Engineer: The target is an ankyrin repeat domain-containing protein from Acinetobacter: MKLLNLNMGIITSDSIKNPLFTAIYRGNLDIVKILIKHGVNYRVAYTGDYAENLDAEAFALERGEREIANYLHSLKKQDHLL

The starting antibody Fv, numbered sequentially along each chain, is: VH: QVQLQESGPGLVKPSETLSLTCTVSGGSVDSNSARWGWIRQPPGKGLEWIGSIDYSRSTLYNPSLKSRVTISVDTSKNQFSLKMNSMTAADTAVYYCARADFSVDREGRIYSSQEFDYWGQGTLVTVSS VL: QSALTQPPSVSGAPGQRVAISCTGSSAYIDAEDDVHWYQQLPRTAPKLLIYGSSKRASGVPDRFSGSQSGTSASLVITGLQPEDEADYFCQSYDRDKFHVVFGTGTKVTVL

Predicted starting complex, target first:
């Protein structure tokens, strides 16, 4: 298993251990959905050399992972309505 | 139409902090379809991106500048701002604020490509003792 | 420094064709059609000219066209007019590092 090695300023050791960011980096919407179903926290945000307050949706947007970004946005909408 | 206007001091002493504000009209700084950027241009030279901030306050920075730069939003005034610490003569430039719209693919999906479709007129900042 | 290289200048007579190259690494220019072009008239702000490598911004004449092949993008001006004398910048976005990068700039001179 290859560790995600974005320039270390974006991905910290804590975010590297978060499989959601790894799934987004790989563009794997199916894995993203599985992780969400198992309760992975999609609201964790991190700060590094290139970015501040970058959560999973923002990461997907900037990666160009359009379907993943839309899916994560829909989860935030559902939580807000509750 | 969205319009942007920079405001702030035209002269800054070395080692001091630059503080600029961009006022947005004809649109909302909280728009979920847009990001707000700062770009600078030293006289007679090219364009350098400083950073961009979106509606969720996620902020992207030029890494060569990030240690000195803060970008923020004031929703009540429909503005976003740039602060840059430790100014030197090398920071003398025209400073632009600009809007970067989210791109839309043929399927209607939103993604980031950071094309700047609206620009302020620019404000010259001179760093001089 | 800029990772997008442009020729410093190009020139042409009115009515002629000029082309401006923008060359970078695959991190900045790839098959995603994400190169944008700006025109900067003297003492004015840049203006979006071409986005998504080939799409003209609103109000841009069709004598301006853009294309991308491999790690190189091109802006072409046909039917060159005196008002086209300006600086032209390409721009891309590095999706791995989230960097906006501008090209080195090209001055177009109309002879």
């Amino acid at each position: 298993m290859k560790l995600l090695n974005l320039n270390m300023g974006i991905i910290t050791s804590d975010s590297i251990k978060n499989p959601l960011f790894t799934a987004i980096y790989r563009g794997n919407l199916d894995i993203v959905k599985i992780l969400i179903k198992h309760g992975v926290n999609y609201r964790v945000a991190y700060t590094g050399d290139y970015a501040e307050n970058l959560d999973a949706e923002a990461f997907a947007l900037e990666r160009g992972e359009r379907e993943i970004a839309n899916y994560l946005h829909s989860l935030k909408k559902q939580d807000h309505l509750l | 139409q969205v319009q942007l206007q920079e405001s702030g001091p035209g002269l800054v002493k070395p080692s001091e902090t630059l503080s600029l504000t961009c006022t947005v009209s004809g649109g909302s700084v909280d728009s979920n379809s847009a990001r707000w950027g700062w770009i600078r241009q030293p006289p007679g030279k090219g364009l350098e991106w400083i950073g961009s901030i979106d509606y969720s306050r996620s902020t992207l920075y030029n890494p060569s500048l990030k240690s000195r730069v803060t970008i923020s939003v004031d929703t009540s005034k429909n503005q976003f701002s740039l602060k840059m610490n430790s100014m030197t003569a090398a920071d003398t430039a025209v400073y632009y604020c600009a809007r970067a719209d989210f791109s839309v693919d043929r399927e209607g999906r939103i993604y980031s490509s950071q094309e700047f479709d609206y620009w302020g007129q620019g404000t010259l900042v001179t760093v001089s003792s | 420094q800029s990772a997008l290289t442009q020729p410093p200048s190009v020139s042409g007579a009115p009515g002629q064709r000029v082309a401006i190259s923008c060359t970078g690494s695959s991190a900045y220019i790839d098959a995603e059609d994400d190169v944008h072009w700006y025109q900067q008239l003297p003492r004015t702000a840049p203006k979006l000219l071409i986005y998504g490598s080939s799409k003209r911004a609103s109000g841009v004449p069709d004598r301006f066209s853009g294309s991308q092949s491999g790690t190189s993008a091109s802006l072409v001006i046909t039917g060159l007019q005196p008002e086209d004398e300006a600086d032209y910048f390409c721009q891309s976005y590095d999706r791995d590092k989230f960097h906006v990068v501008f090209g080195t700039g090209t001055k177009v001179t109309v002879l």

Analyst: Every structure and outcome here is a computed prediction, not a measurement.

Engineer: Rate the first trial, heavy Ile110→Asn with light Tyr93→Arg, as positive, negative or null for affinity.

Analyst: Strongly positive, by prediction. The starting antibody has no reliable docking position, but this one does. Light Arg93 in CDR-L3 forms a salt bridge with target Glu62 and hydrogen-bonds to its backbone, while heavy Asn110 in CDR-H3 rests on target Gly64. The charge pairing may anchor the complex, though neither substitution is tested alone. Both carry forward.

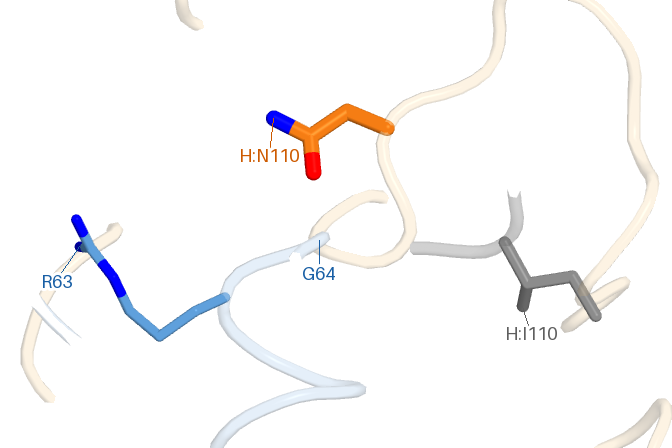
Heavy Ile110→Asn near target Arg63 and Gly64, with the old binder overlaid on the new pose, the old side chain gray, the new one orange and target residues blue. The close-ups each come from a single predicted structure, whose polar contacts are dashed; the text follows the consensus of the predictions, so the two can differ.

Engineer: Do heavy Asp105→Trp and light Phe98→Trp leave affinity intact?

Analyst: No, predicted affinity drops. Heavy Trp105 gains contacts with target Leu61, Arg66, Ala69 and Asn70. Light Trp98 keeps target Phe59 and Glu62 but trades Arg63 for Ile10 and Leu54. The binder shifts, perhaps to accommodate the larger rings.

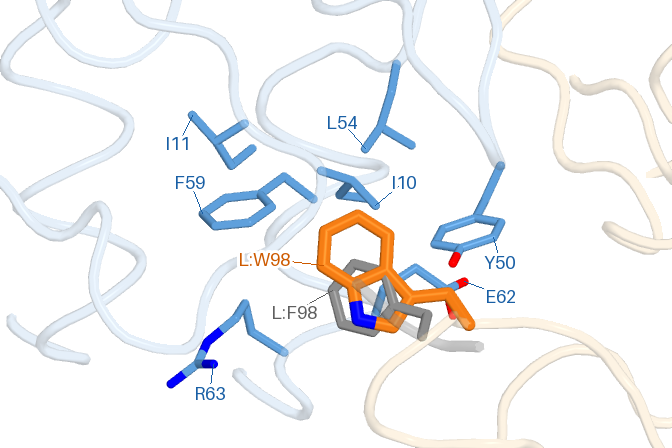
Light Phe98→Trp among target Ile10, Leu54, Phe59, Glu62 and Arg63.

Engineer: What's the effect of heavy Arg35→His, Ser56→Thr and Ser112→Asn?

Analyst: Negative, as modelled. In CDR-H1, heavy Arg35's salt bridge to target Glu62 becomes a hydrogen bond from the mostly neutral histidine. Heavy Thr56 loses a backbone hydrogen bond to target Asn53. Heavy Asn112 adds bonds to the backbone of target Leu61 and Glu62, apparently too little compensation.

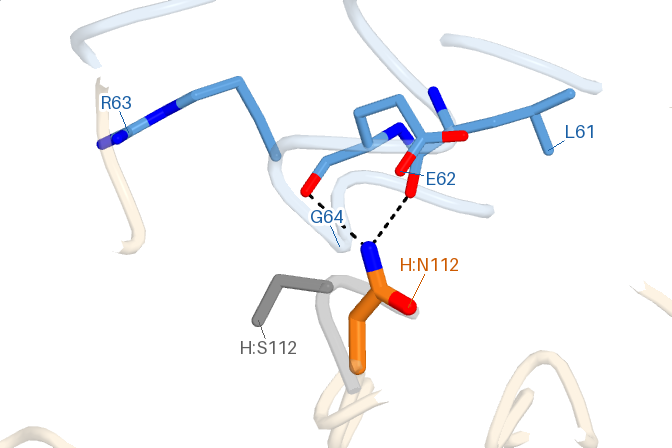
Heavy Ser112→Asn beside target Leu61 through Gly64.

Engineer: Is the binder improved by heavy Asp105→Glu and Tyr111→Phe with light Asp96→Gly?

Analyst: It appears not; predicted binding worsens sharply. Light Asp96 has a salt bridge to target Arg63 and a hydrogen bond to Tyr25, which glycine cannot supply, a plausible cost. Heavy Phe111 loosens on target Gly64, and heavy position 105 still makes no stable contact.

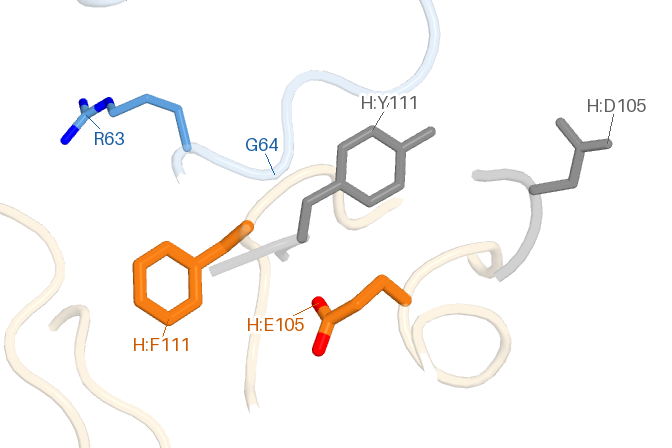
Heavy Tyr111→Phe and Asp105→Glu with target Arg63 and Gly64, the old binder overlaid on the new pose.

Engineer: Does the variant with heavy Phe102→Ile and Ser112→Thr outperform the best design so far?

Analyst: No, it is predicted to underperform. Heavy Phe102 in CDR-H3 lies against target Leu61, and the smaller isoleucine loses that hydrophobic contact. Heavy position 112 only grazes the target either way.

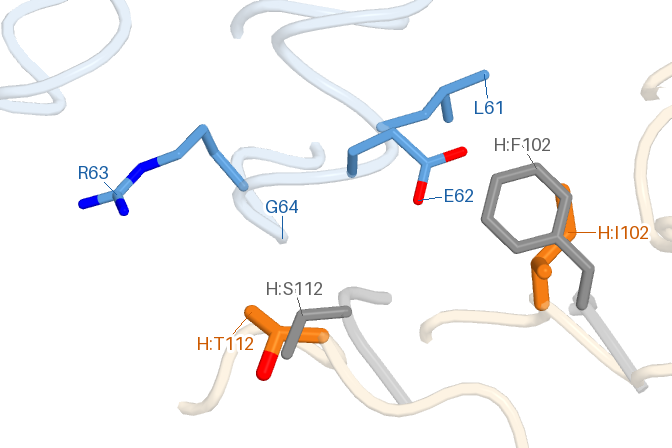
Heavy Phe102→Ile and Ser112→Thr near target Leu61 through Gly64.

Engineer: How do you rate heavy Arg57→Gly, Asn110→Ser and Ser113→Gln?

Analyst: Most likely positive for predicted affinity. Their own contacts don't explain it: heavy Gly57, like the arginine, only brushes target Glu52 and Asn53, and heavy Ser110 and Gln113 have no lasting contact. Elsewhere, heavy Tyr55 gains packing on target Glu57, heavy Ser58 bonds to target Asp55's backbone, and heavy Asn32 meets target His73, though other contacts go. Glycine's flexibility may let CDR-H2 settle differently. All three carry forward into the best design so far.

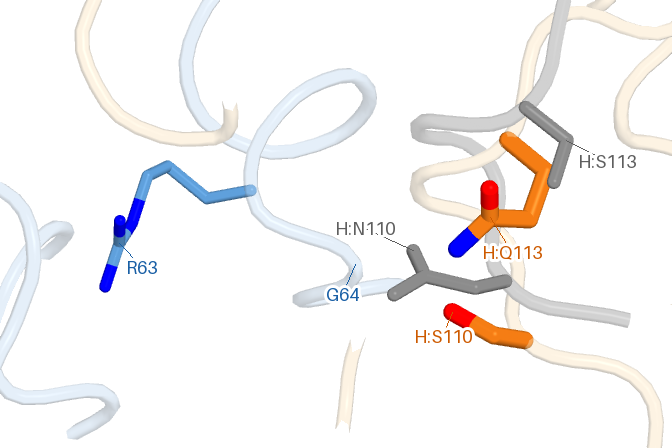
Heavy Asn110→Ser and Ser113→Gln with target Arg63 and Gly64.

Engineer: Does affinity survive heavy Tyr61→Ile and Phe102→Gln with light Phe98→Gln?

Analyst: No, computed affinity falls steeply. Heavy Ile61 in CDR-H2 keeps the backbone bond to target Tyr50 but cannot hydrogen-bond to Glu52 as tyrosine does. Heavy Gln102 loses packing on target Glu62, and light Gln98 leaves target Phe59, Glu62 and Arg63 for Ile10. Removing three aromatic rings probably explains the shifted pose.

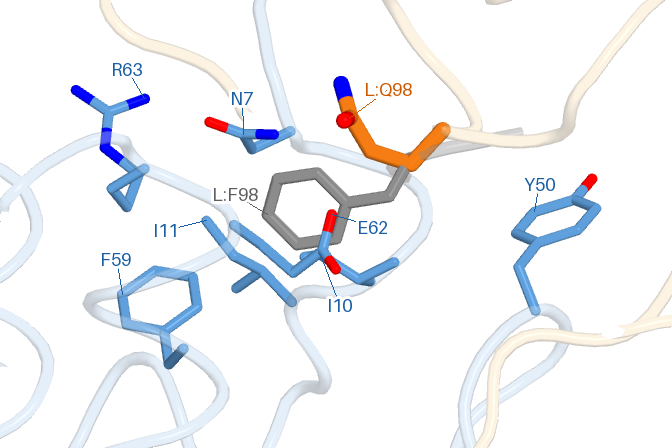
Light Phe98→Gln near target Ile10, Phe59, Glu62 and Arg63.

Engineer: What's the effect of heavy Thr59→Asp and Tyr61→Leu with light Asp96→His?

Analyst: Strongly negative, the prediction says, with no dependable pose left. Beforehand, heavy Thr59 and Tyr61 pair their backbones with target Glu52 and Tyr50, and light Asp96 touches target Ile10. An aspartate beside target Glu52 could be repelled, but the cause is unresolved.

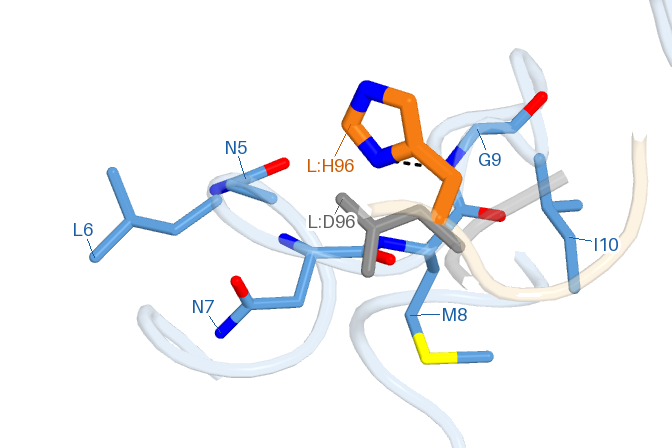
Light Asp96→His with target Asn5 through Ile10.

Engineer: Do heavy Ser56→Gly and Gly57→Asn with light Asp96→Tyr improve the binder?

Analyst: It appears not; modelled binding is much weaker. Both heavy positions remain peripheral, yet neighboring heavy Tyr55 loses its hydrogen bond to target His73, and heavy Ser58 its packing on target Leu54. Light Tyr96 contacts target Asn7 instead of Ile10. Either loop could be responsible.

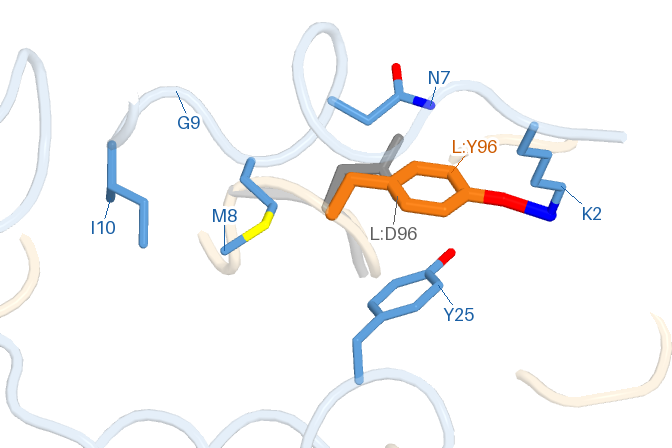
Light Asp96→Tyr near target Asn7, Ile10 and Tyr25.

Engineer: Does the variant with heavy Asn32→Phe, Ser33→Asn and Tyr111→Ser outperform the best design so far?

Analyst: No, they are predicted to perform alike, so it isn't kept. Heavy Phe32 extends CDR-H1's contact from target His73 to Glu57, Leu61 and Ala69, and heavy Asn33 hydrogen-bonds to target Arg66. Heavy Ser111 gives up only a glancing touch. Heavy Asp54 now approaches the like charge of target Glu57, possibly offsetting the gains.

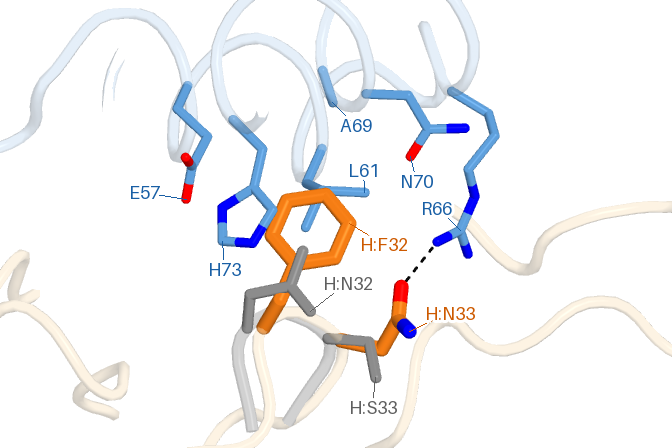
Heavy Asn32→Phe and Ser33→Asn near target Glu57, Leu61, Arg66 and His73.

Engineer: Rate heavy Arg35→Gly and Leu60→Phe with light Phe98→Tyr.

Analyst: Strongly negative in the prediction, which no longer places the binder reliably. Glycine cannot replace heavy Arg35's salt bridge to target Glu62 or its bond to Ala58's backbone. Heavy Leu60, against target Tyr50, Leu54 and Glu62, and light Phe98 also sit centrally, where extra bulk may fit poorly.

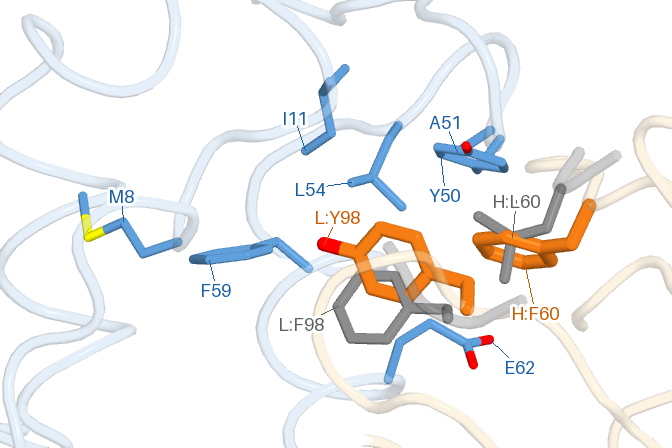
Light Phe98→Tyr and heavy Leu60→Phe near target Tyr50, Leu54, Phe59 and Glu62.

Engineer: Do heavy Phe102→Tyr and Arg109→Lys leave affinity intact?

Analyst: Yes, predicted affinity is about the same, and neither carries forward. Heavy Tyr102 preserves the ring's packing on target Leu61 and Glu62, and its added hydrogen bond to Glu62 brings no evident benefit. Heavy position 109 stays out of steady contact.

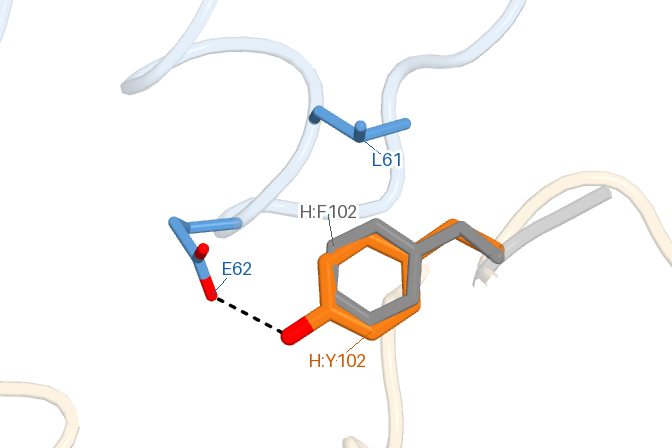
Heavy Phe102→Tyr beside target Leu61 and Glu62.

Engineer: What do heavy Arg35→Lys and Gln114→Tyr with light Asp96→Leu do to binding?

Analyst: They weaken predicted binding greatly, leaving the pose uncertain. Heavy Arg35 and Gln114 both bond to target Glu62 beforehand. Lysine keeps the charge but lacks arginine's branched set of hydrogen-bond donors, which may matter. Replacing light Asp96, beside target Ile10, could also contribute.

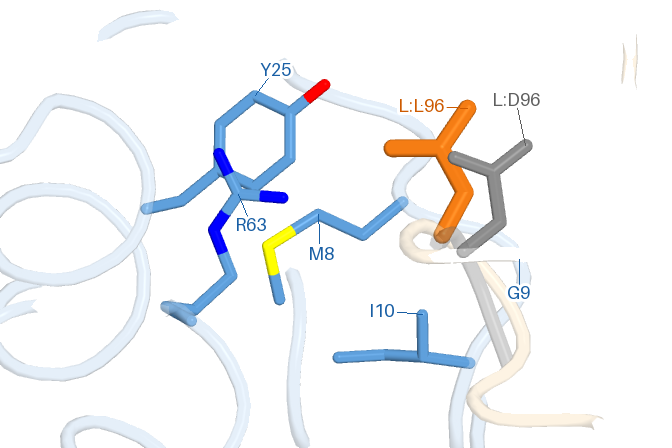
Light Asp96→Leu near target Ile10, Tyr25 and Arg63.

Engineer: Is the binder improved by heavy Ser112→Gln with light Asp96→Ile?

Analyst: It appears not; computed binding is far worse. Heavy Gln112 gains packing on target Leu61, but light Ile96 loses target Ile10, and heavy Leu60 slips off target Tyr50 and Leu54. Light Asp96's modest contact doesn't explain the size of the drop; its charge or its role in shaping the loop might.

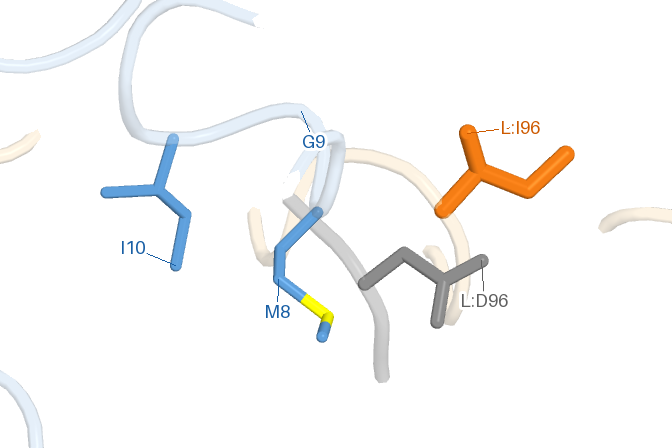
Light Asp96→Ile near target Met8, Gly9 and Ile10.

Engineer: Does heavy Asp54→Glu with Tyr111→Leu beat the best design so far?

Analyst: No, predicted binding is similar, so that design stays. Heavy Glu54 and Leu111 turn faint touches into packing on target Ala58 and Gly64, respectively. Those small residues probably offer little surface to bury.

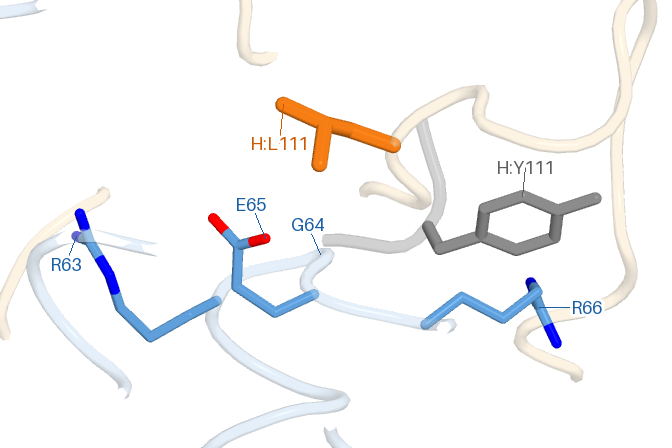
Heavy Tyr111→Leu beside target Arg63 through Arg66.

Engineer: How do you rate heavy Asn32→Leu with light Phe98→Asn?

Analyst: Strongly negative for predicted affinity, with no trustworthy pose. Heavy Asn32, which contacts target His73, gave way to phenylalanine without net harm. That points suspicion at the small, polar light Asn98, which probably cannot cover target Phe59, Glu62 and Arg63 as the ring does.

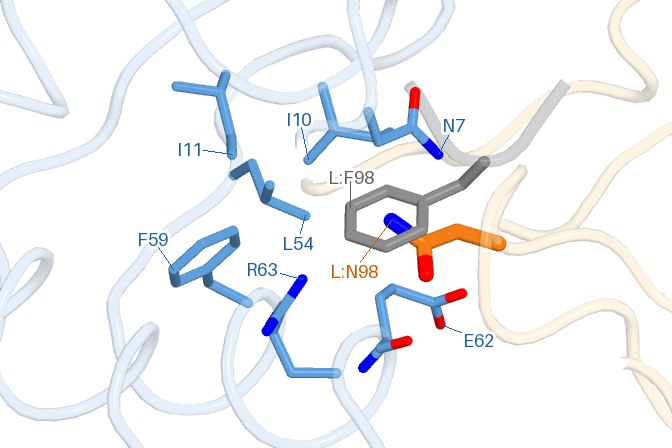
Light Phe98→Asn near target Phe59, Glu62 and Arg63.

Engineer: Do heavy Thr59→Arg, Tyr61→Glu and Phe102→Ile preserve affinity?

Analyst: No, modelled affinity drops sharply. The backbone bonds to target Tyr50 and Glu52 persist, and heavy Arg59 lies against target Glu52. But heavy Glu61 replaces a hydrogen bond to that acid with a nearby negative charge, likely repulsive. Heavy Ile102 also loses packing on target Glu62.

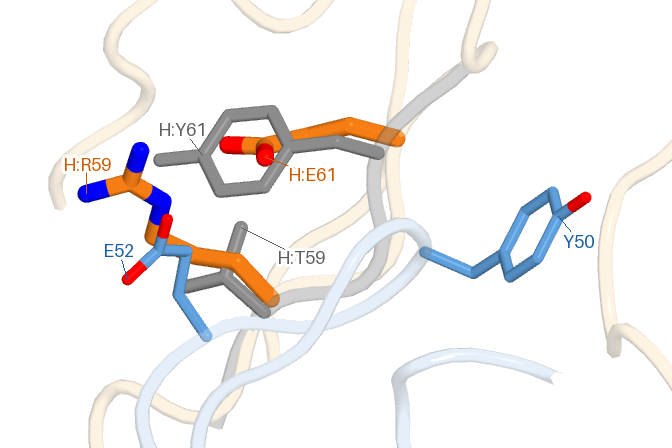
Heavy Thr59→Arg and Tyr61→Glu beside target Tyr50 and Glu52.

Engineer: Which design is best overall?

Analyst: The one from the sixth trial, with light Tyr93→Arg and heavy Arg57→Gly, Ile110→Ser and Ser113→Gln. It has a confident interface and is predicted to bind far better than the start: VH: QVQLQESGPGLVKPSETLSLTCTVSGGSVDSNSARWGWIRQPPGKGLEWIGSIDYSGSTLYNPSLKSRVTISVDTSKNQFSLKMNSMTAADTAVYYCARADFSVDREGRSYSQQEFDYWGQGTLVTVSS VL: QSALTQPPSVSGAPGQRVAISCTGSSAYIDAEDDVHWYQQLPRTAPKLLIYGSSKRASGVPDRFSGSQSGTSASLVITGLQPEDEADYFCQSRDRDKFHVVFGTGTKVTVL

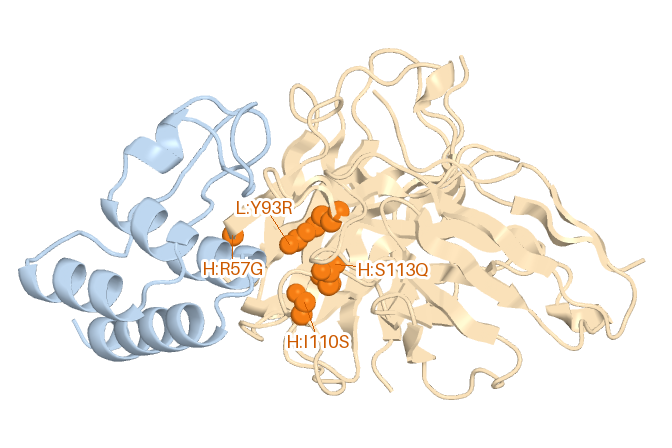
The final complex, with the target pale blue, the binder pale orange and side chains that differ from the start as orange spheres.

Engineer: What does this target want from a binder?

Analyst: The predictions favor surrounding target Glu62 with positive charges and hydrogen-bond donors: heavy Arg35, light Arg93 and heavy Gln114. Around them, they favor phenylalanine at light 98 against target Phe59 and Arg63, phenylalanine or tyrosine at heavy 102 against target Leu61, and leucine at heavy 60 against target Tyr50 and Leu54.

The target's Gly48 to Asp55 loop is held by backbone bonds from heavy Thr59 and Tyr61, hydrogen bonds from heavy Ser58 and Lys66, and a salt bridge from light Lys97 to target Asp49. Heavy Tyr55 adds hydrogen bonds to target Glu57 and His73.

The predictions argue against acids near target Glu52 and against replacing heavy Arg35, heavy Tyr61, light Asp96 or light Phe98. Every variant changing one of those fares worse, though always alongside other substitutions. Heavy 109 and 111 seem more tolerant, and extra contacts at the rim do not by themselves improve predicted binding.